Designing an antibody Fv against human PPT2

The target is human PPT2, a lysosomal thioesterase. Its binding site spans helices and loops, with aromatic and aliphatic side chains alongside charged ones.

Target sequence: SYKPVIVVHGLFDSSYSFRHLLEYINETHPGTVVTVLDLFDGRESLRPLWEQVQGFREAVVPIMAKAPQGVHLICYSQGGLVCRALLSVMDDHNVDSFISLSSPQMGQYGDTDYLKWLFPTSMRSNLYRICYSPWGQEFSICNYWHDPHHDDLYLNASSFLALINGERDHPNATVWRKNFLRVGHLVLIGGPDDGVITPWQSSFFGFYDANETVLEMEEQLVYLRDSFGLKTLLARGAIVRCPMAGISHTAWHSNRTLYETCIEPWLS

Starting Fv: VH: QVQLVQSGAEVKKPGSSVKVSCKASGGTFSDYAISWVRQAPGQGLEYLGYIIPIFGTAKYNEKFKGRVTITADKSTSTAYMELSSLRSEDTAVYYCARGPGYDDFWEGYFDYWGQGTMVTVSS VL: DVVMTQSPLSLPVTLGQPASISCRSSQSLVYRDGNTYLYWFQQRPGQSPRRLIYKVSNRDSGVPDRFSGSGSGTDFTLKISRVEAEDVGVYYCMQGTHWPYTFGQGTKLEIK

The predicted pose of the binder on its target:
């Protein structure tokens, strides 16, 4: 039989968004137990990411305990950051495939549709003023906001991303790396037509330098220093990169070709 | 010059709700957090919560556990605080205050306050 | 919740003399960015609070230079070098580092 699958949704999202993904899994892997976690829905997804990690941890423990052979995670958008932190803080997780579905793994530096709706003028050059404050860090989008023009503020103020990336010293960093390295495969999915994740290469651990030139994963200091295990995972052959053009941010979990190409092979 | 003008005093019965408004003028409403603070007669200041209008959501002091709702209307530059299931101990002056914003970075913490709204809860 | 404790709670002062108000927090107010989000407010009788000092020691525009703030970590002080009649009111410290943000009890300054 197939390993159970746990699905973690993104910002302003809910479990209903994954109905098509559930259908695809049922067709290709009949009998697979799939749990779409129904926590921090809608505006609750703006709560601090460490609070979300704690809540999701409590929900996954019984599922993992019932499946000693292992489980798979499919984590969408902001949910991919929740999942990565989860794998770092759990010394007893049994995750085989961690499937990161268009997640801002190295951060976000772009005017999202949400921000454009609220403010017609561009906000990305100024959002650091709110996000790198105690008040801003109480909201999830600020926990992974990464302004490449204010890297010193990011490094000092980030309550989440700079810590889980090992960009700021933390007493648990060695343990978090060890825990994350227990994963069997890291499957990175994203693409240039996403329209929300900025740069889209963040889904593959790429990000902007100070000139807004994208540096790929292997050019990132966190990779070169192996801060949380990316270099080790790549050397093991455990990192799968599956870029796909033509898919908008809201369509990753409802595109059959994407599922068959990038997700299905990893659901043993 | 930034001004925060609040709605007028209200007298309410226990169990009802009150909604206090806070209209900003002379500045950019959406750029700043708006905080709500209250002060019972003869007593100190107590923080209820704040909203960051860019995110369209608020953070609440857990002490008020689902009784307080804070919203913002960008089109009218007005923040609202609604307190439900009123009790006599909710009698207080309710203040709005401006928090941090992106064009007045860090120095904008509570730099402007509304005039206050007296809410009296009596039977 | 972080408890902010002010001392004294009542402060009678002779005009022209100095005044000093202490504020102590139950936890360090140093945020991870190195800033200390400690504020002082003045509330004159019948008025809304007015910010005097932000981030420990920075005086707001229009606040007389006889007001100064100092301190670090958990211990903070507001000083008035020469008390004037218009200084009568209640003074509050507030922390903005740890949610929920909290105020001290207030210190009532009166002229003898």
């Amino acid at each position: 039989s197939y390993k159970p699958v746990i699905v973690v949704h993104g910002l302003f999202d809910s479990s209903y968004s994954f109905r098509h993904l559930l259908e695809y899994i049922n067709e290709t892997h009949p009998g697979t137990v799939v749990t779409v976690l129904d926590l921090f829905d809608g505006r609750e997804s703006l709560r601090p990411l460490w609070e979300q990690v704690q809540g999701f941890r409590e929900a996954v423990v019984p599922i993992m305990a019932k499946a000693p052979q292992g489980v798979h995670l499919i984590c969408y958008s902001q949910g991919g950051l929740v999942c990565r932190a989860l794998l770092s803080v759990m010394d007893d997780h049994n995750v085989d495939s961690f499937i990161s579905l268009s997640s801002p793994q190295m951060g976000q530096y772009g005017d999202t549709d949400y921000l454009k709706w609220l403010f017609p003028t561009s906000m990305r050059s100024n959002l650091y003023r709110i996000c790198y404050s105690p008040w801003g860090q109480e909201f999830s989008i600020c926990n992974y906001w990464h302004d490449p023009h204010h890297d010193d503020l990011y490094l000092n103020a980030s309550s989440f991303l700079a810590l889980i990336n090992g960009e700021r010293d933390h007493p648990n960093a060695t343990v978090w790396r060890k825990n994350f390295l227990r994963v069997g495969h890291l499957v990175l999915i994203g693409g240039p037509d996403d329209g929300v994740i900025t740069p889209w290469q963040s889904s593959f651990f790429g990000f902007y330098d100070a000139n807004e030139t994208v540096l790929e994963m292997e050019e990132q200091l966190v990779y070169l220093r192996d801060s949380f295990g990316l270099k080790t995972l790549l050397a093991r052959g455990a990192i799968v990169r599956c870029p796909m053009a033509g898919i908008s941010h809201t369509a990753w979990h409802s595109n059959r070709t994407l599922y068959e190409t990038c997700i299905e092979p990893w659901l043993s | 010059q930034v001004q925060l003008v609040q709605s007028g005093a209200e007298v309410k019965k226990p169990g009802s709700s009150v909604k206090v408004s806070c209209k900003a003028s002379g500045g950019t409403f959406s750029d700043y957090a708006i905080s709500w603070v209250r002060q019972a007669p003869g007593q100190g200041l107590e923080y209820l919560g704040y909203i960051i209008p860019i995110f369209g959501t608020a953070k609440y002091n857990e002490k008020f556990k689902g009784r307080v709702t804070i919203t913002a209307d960008k089109s009218t530059s007005t923040a609202y605080m609604e307190l439900s299931s009123l009790r006599s101990e909710d009698t207080a002056v309710y203040y709005c205050a401006r928090g941090p914003g992106y064009d007045d970075f860090w120095e904008g913490y509570f730099d402007y306050w509304g005039q206050g709204t007296m809410v009296t809860v009596s039977s | 919740d972080v408890v902010m404790t002010q001392s004294p709670l009542s402060l009678p002062v002779t005009l022209g003399q100095p005044a000093s108000i202490s504020c102590r927090s139950s936890q360090s107010l140093v945020y991870r960015d190195g800033n200390t989000y400690l504020y002082w407010f003045q509330q004159r009788p019948g008025q809304s609070p007015r910010r005097l000092i932000y981030k420990v020691s920075n005086r707001d525009s229009g606040v007389p230079d006889r007001f100064s703030g100092s301190g670090s970590g958990t211990d903070f002080t507001l000083k008035i070098s020469r008390v004037e009649a218009e200084d009568v009111g209640v003074y509050y410290c507030m922390q903005g580092t740890h949610w929920p943000y909290t105020f001290g009890q207030g210190t009532k300054l009166e002229i003898k």

All structures and binding effects here are computed predictions, not measurements. Numbering runs sequentially along each chain. Binder residues carry VH or VL, and unlabelled residues belong to PPT2. Each trial modifies the baseline, the best design so far.

We begin with VH Tyr50 lying against Trp135 and Phe139 and hydrogen-bonding to the Trp135 backbone. The VH Gly56 backbone bonds to Arg43, and VL Thr97 grazes Pro134. In your view, do VH Y50I, VH G56E and VL T97F make the binder stick better?

Prediction: No, binding is far worse. No reliable pose emerges, so contacts cannot tell us which substitution is responsible.

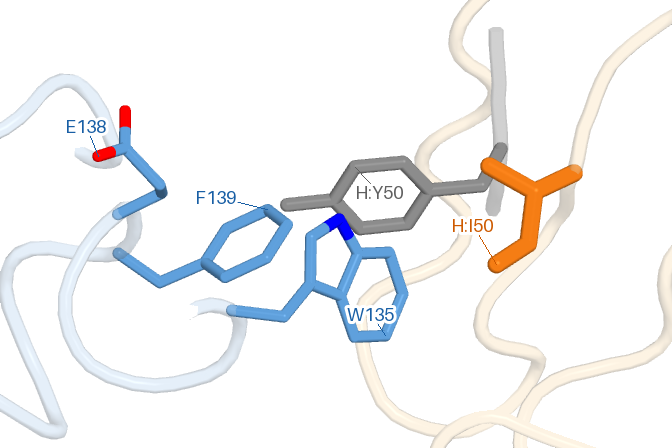
VH Y50I is shown with Trp135, Glu138 and Phe139, the old side chain gray, the new orange and the target blue. Only one of the repeated predictions is pictured each time, with dashes for its possible hydrogen bonds; the text follows the consensus of the predictions, so the two can differ.

VH Tyr102 contacts Met123, Asn126, Arg129 and Ile130, VH Asp103 brushes Arg129, and VH Ser30 has no steady partner. Are VH S30T, Y102F and D103S harmful or helpful?

Prediction: Harmful, apparently. VH Phe102 merely grazes Ile130, and the other two make no lasting contact. Losing the tyrosine's packing and backbone hydrogen bond to Arg129 may explain the drop.

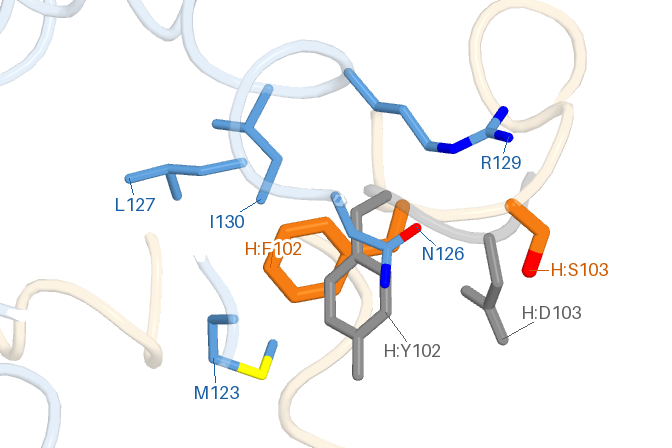
VH Y102F and D103S appear with Met123, Asn126, Arg129 and Ile130.

Take the same VH Y102F and D103S, now with VL K55E, at a position off the interface. Is it true that binding would be unaffected?

Prediction: No, it would probably drop. The pose shifts, bringing VH Phe102 to Phe119, Trp135 and Phe139, and VH Ser103 to Thr121, while VL Glu55 stays unengaged. VH Ala33 and Tyr50 lose Trp135, perhaps outweighing those gains.

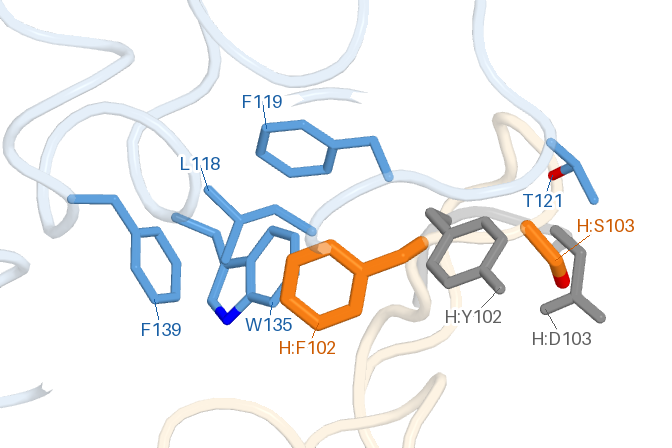
VH Y102F and D103S appear near Phe119, Thr121 and Trp135, with the old binder laid onto the new pose.

VH Thr57 rests on Leu46 and Phe139. Before we order VH T57I together with VH Y102F and D103S, does the set hurt binding?

Prediction: No, it helps greatly and becomes the baseline. In a shifted pose, VH Phe102 nestles among Phe119, Ile130, Trp135 and Phe139, VH Ser103 brushes Thr121 and Ser122, and VH Ile57 meets Leu46. Comparison with the previous two trials points to the isoleucine, plausibly a better partner for leucine than polar threonine.

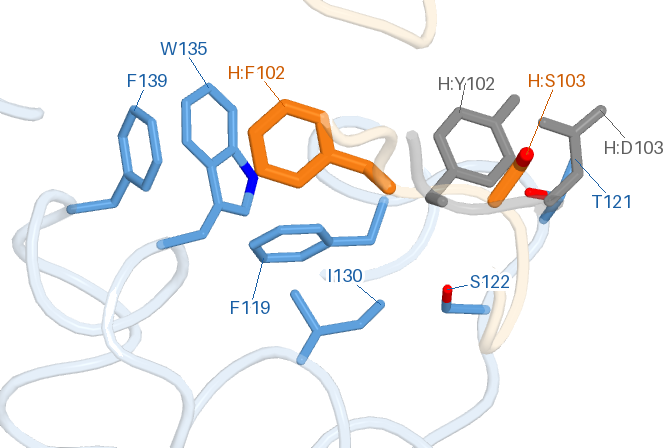
VH Y102F and D103S appear near Phe119, Ile130, Trp135 and Phe139, with the old binder laid onto the new pose.

With VH Ile57 on Leu46 and VH Phe102 in that aromatic cluster, how do VH I57T and F102W look for binding?

Prediction: Poor; binding deteriorates sharply. VH Thr57 has no steady contact, while VH Trp102 keeps the cluster but loses a backbone hydrogen bond to Ser122. Either loss could matter.

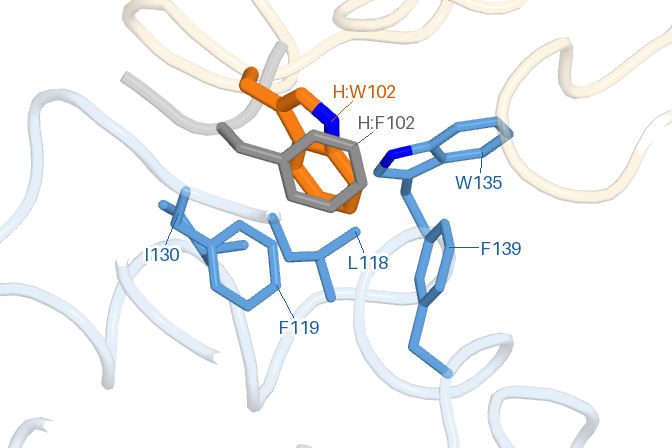
VH F102W is shown with Phe119, Ile130, Trp135 and Phe139.

VH Pro100 sits against Trp135. Can you tell me whether VH P100L improves affinity?

Prediction: No, affinity drops steeply. Leucine still reaches Trp135, but VH Ala33 and Tyr50 no longer do. Compact, rigid proline probably shapes the loop so that its neighbours can share the tryptophan.

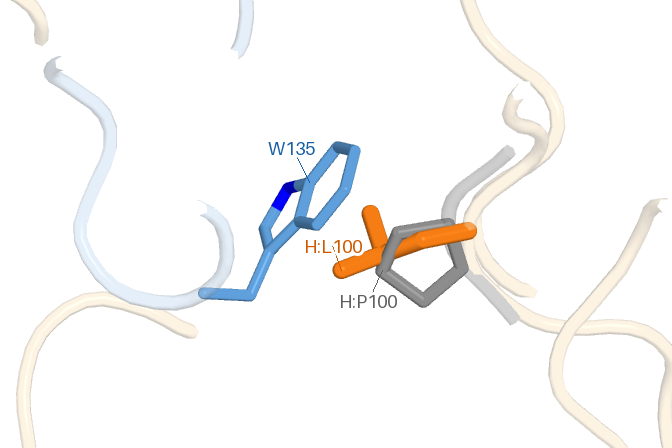
VH P100L is shown beside Trp135.

VH Gly56 now just brushes Arg43, next to VH Ile57 on Leu46. Do VH G56D and I57T make the binder stick better?

Prediction: No, binding is much worse. VH Asp56 gains a salt bridge with Arg43, but VH Thr57 only skims Arg43 and Leu46. The charge pair seemingly cannot repay the lost packing or glycine's flexibility.

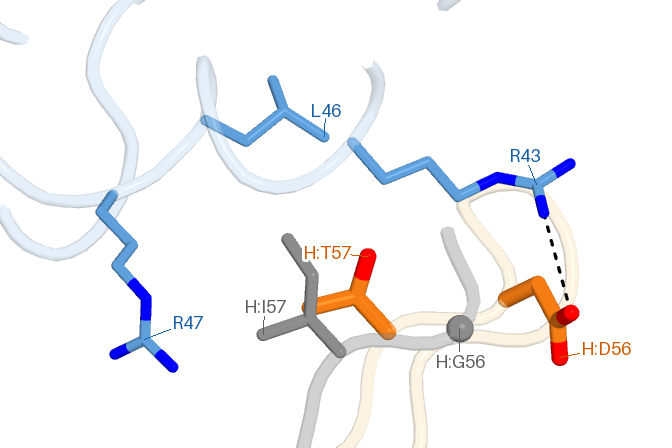
VH G56D and I57T appear with Arg43, Leu46 and Arg47.

Consider three glancing contacts: VH Asp31 with Pro120 and Thr121, VH Ser103 with Thr121 and Ser122, and VL Tyr101 with Trp135. Are VH D31Y, VH S103T and VL Y101W harmful or helpful?

Prediction: Slightly helpful, apparently, and all three join the baseline. VH Tyr31 lies on Leu118 and Pro120, VL Trp101 presses against Trp135, and VH Thr103 grazes Thr121. VH Tyr50 also gains a hydrogen bond to Trp135. The larger rings may fill spare space.

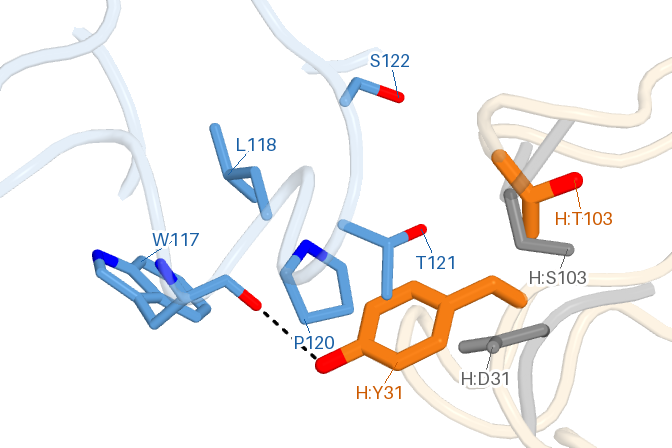
VH D31Y and S103T appear with Leu118, Pro120 and Thr121.

VL Gly96 scarcely reaches Pro134. Would VL G96A leave binding unaffected?

Prediction: Yes, essentially, so the baseline stands. Alanine hardly reaches Pro134 either, and contact changes elsewhere appear to have little net effect.

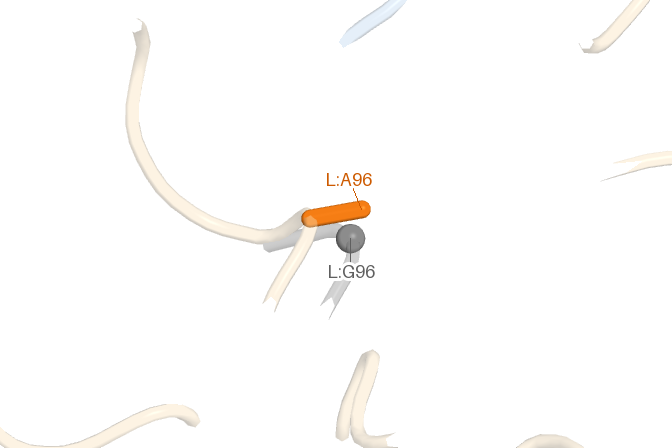
VL G96A is shown with no target residue close enough to draw.

VH Tyr50 has both packing and a hydrogen bond with Trp135, whereas VL Trp99 lacks a steady partner. Before we order VH Y50W with VL W99R, do they hurt binding?

Prediction: Yes, binding suffers slightly. VH Trp50 spans Trp135 and Phe139 without the hydrogen bond, and VL Arg99 forms a salt bridge with Glu138. This trial alone cannot separate their effects.

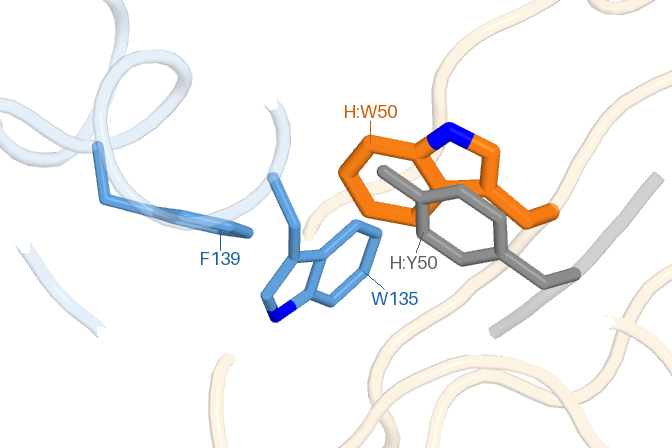
VH Y50W is shown with Trp135 and Phe139.

How does VL W99R look alone, replacing that same unengaged tryptophan?

Prediction: Poor; binding deteriorates. The Glu138 salt bridge forms again, but VH Ala33 loses Trp135 and VH Lys74 approaches the like-charged Arg43, which may offset it. The previous trial's milder loss suggests that VH Trp50 compensates there.

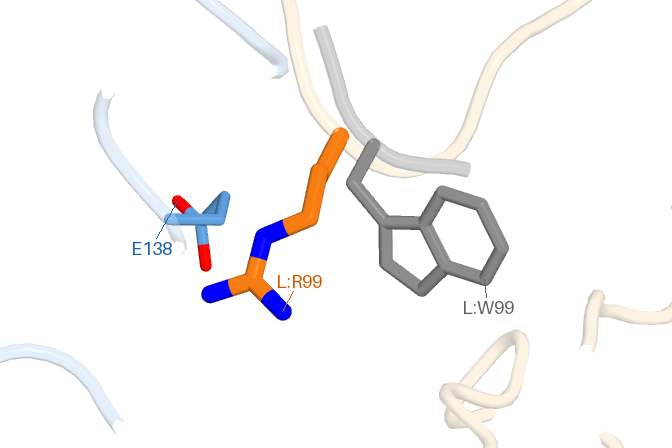
VL W99R is shown beside Glu138.

VH Tyr50 still holds Trp135, VH Lys59 pairs with Glu138, and VH Phe105 has no stable contact. Can you tell me whether VH Y50W, K59R and F105D improve affinity?

Prediction: Yes, affinity improves, giving a new baseline. VH Trp50 covers Trp135 and Phe139, VH Arg59 keeps the salt bridge, and VH Asp105 stays free. The VH Ile54 and Ala58 backbones gain hydrogen bonds to Arg43 and Arg47, respectively. Broader aromatic packing plausibly contributes, though no substitution is isolated.

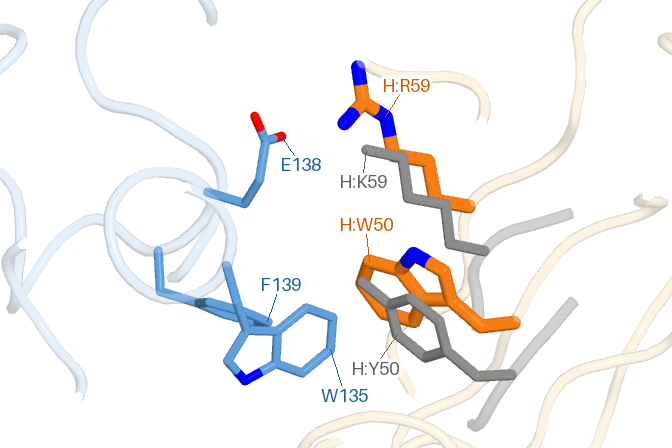
VH Y50W and K59R appear with Trp135, Glu138 and Phe139.

VH Ile57 now touches Leu46 and Arg47, and VH Pro100 remains on Trp135. Do VH I57Q and P100M make the binder stick better?

Prediction: No, binding is far worse. VH Gln57 bonds to the Leu46 backbone and VH Met100 contacts Trp135, but VH Ala33 and Trp50 lose that tryptophan. The resemblance to VH P100L suggests similar crowding, although the glutamine may also cost something.

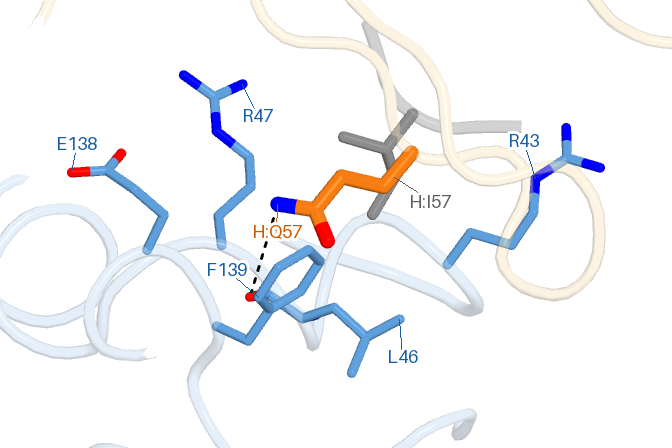
VH I57Q is shown with Leu46, Arg47 and Phe139.

VH Ile54 leans on Trp117 while its backbone bonds to Arg43. Is VH I54M harmful or helpful?

Prediction: Neither, apparently. Methionine keeps Trp117 and loses the bond, so either hydrophobic side chain seems adequate.

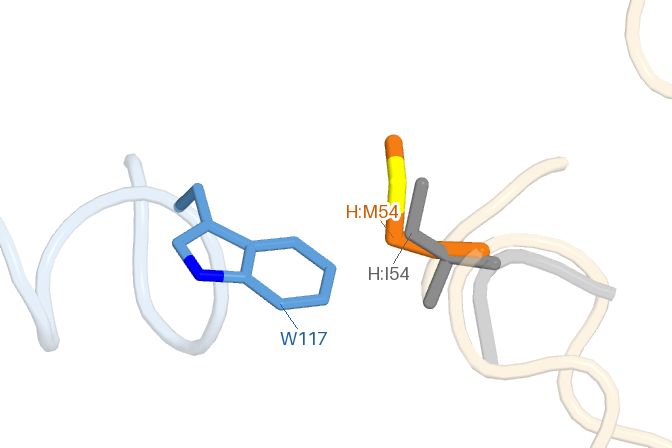
VH I54M is shown beside Trp117.

The baseline thus retains VH Ile54 on Trp117, VL Trp99 unengaged and VL Trp101 on Trp135. Would VH I54M with VL W99R and W101Y leave binding unaffected?

Prediction: Yes, essentially. VH Met54 keeps Trp117 and VL Arg99 bridges to both Glu51 and Glu138, but VL Tyr101 only skims Trp135. Better charge pairing may cancel poorer packing.

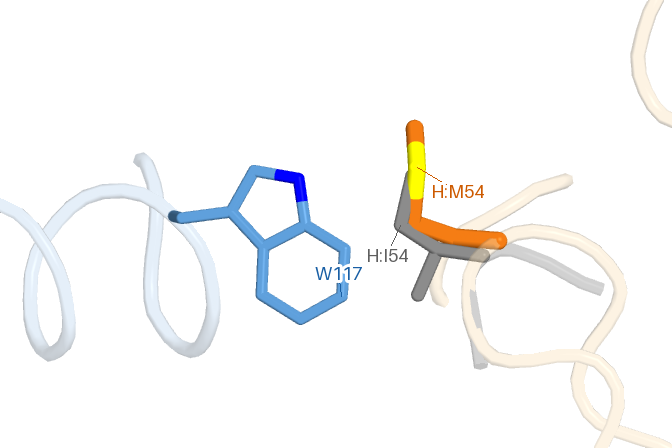
VH I54M appears with Trp117.

From those same contacts, with VL Gly96 grazing Pro134, suppose we order VH I54M with VL G96A and W99R. Does that hurt binding?

Prediction: No, it actually helps, and this becomes the baseline. VH Met54 stays on Trp117, VL Ala96 grazes Pro134, and VL Arg99 and VH Arg59 each pair with Glu51 and Glu138. None of these substitutions helps in its solo trial. Perhaps the new arginine pays off once it reaches both glutamates with VL Trp101 retained.

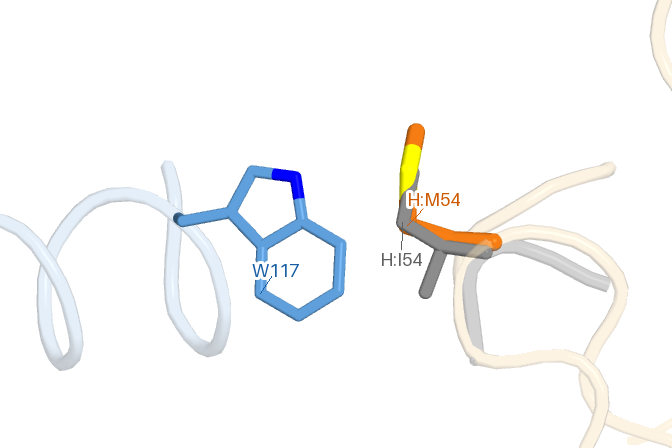
VH I54M is drawn next to Trp117.

VH Ala33 touches Trp135, VH Ile57 lies along Arg43, Glu44 and Arg47, and VH Trp106 covers Arg129, Ile130, Ser133 and Trp135. How do VH A33V, I57E and W106A look?

Prediction: Poor; binding deteriorates greatly. The pose shifts, and although VH Val33 keeps Trp135, VH Glu57 nears the like-charged Glu44 and VH Ala106 loses contact. Repulsion and the missing ring are both plausible causes.

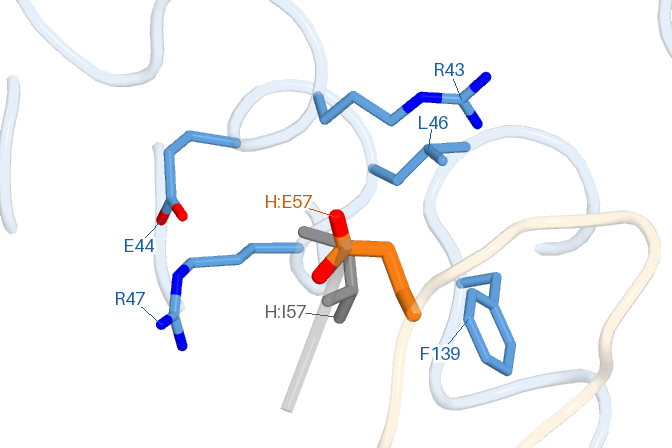
VH I57E is shown with Arg43, Glu44, Leu46 and Arg47.

The best design overall is therefore the standing baseline, predicted to bind far better than the start. It carries VH D31Y, Y50W, I54M, T57I, K59R, Y102F, D103T and F105D, with VL G96A, W99R and Y101W.

Final Fv: VH: QVQLVQSGAEVKKPGSSVKVSCKASGGTFSYYAISWVRQAPGQGLEYLGWIIPMFGIARYNEKFKGRVTITADKSTSTAYMELSSLRSEDTAVYYCARGPGFTDDWEGYFDYWGQGTMVTVSS VL: DVVMTQSPLSLPVTLGQPASISCRSSQSLVYRDGNTYLYWFQQRPGQSPRRLIYKVSNRDSGVPDRFSGSGSGTDFTLKISRVEAEDVGVYYCMQATHRPWTFGQGTKLEIK

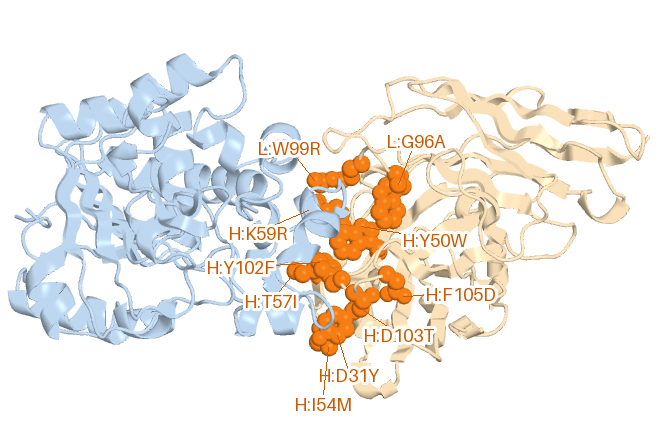
The final complex shows PPT2 in pale blue and the binder in pale orange, with side chains that differ from the start as orange spheres.

So what does PPT2 want from a binder? The predictions favor enclosing Trp135, with compact VH Ala33 and Pro100 beside the rings of VH Trp50, Phe102 and Trp106 and VL Trp101. VH Trp50 and Phe102 extend that packing to Phe139. Around this core, they favor isoleucine at VH 57 along the stretch from Arg43 to Arg47, hydrophobic residues at VH 54 and 55 against Trp117, and tyrosine at VH 31 by Pro120. Arginines at VH 59 and VL 99 suit Glu51 and Glu138, though these preferences mostly emerge in combinations.

The predictions disfavor longer side chains at VH 100, and generally combinations that make VH 57 polar or strip the ring from VH 106. Above all, they argue against accepting a new salt bridge at the expense of hydrophobic packing.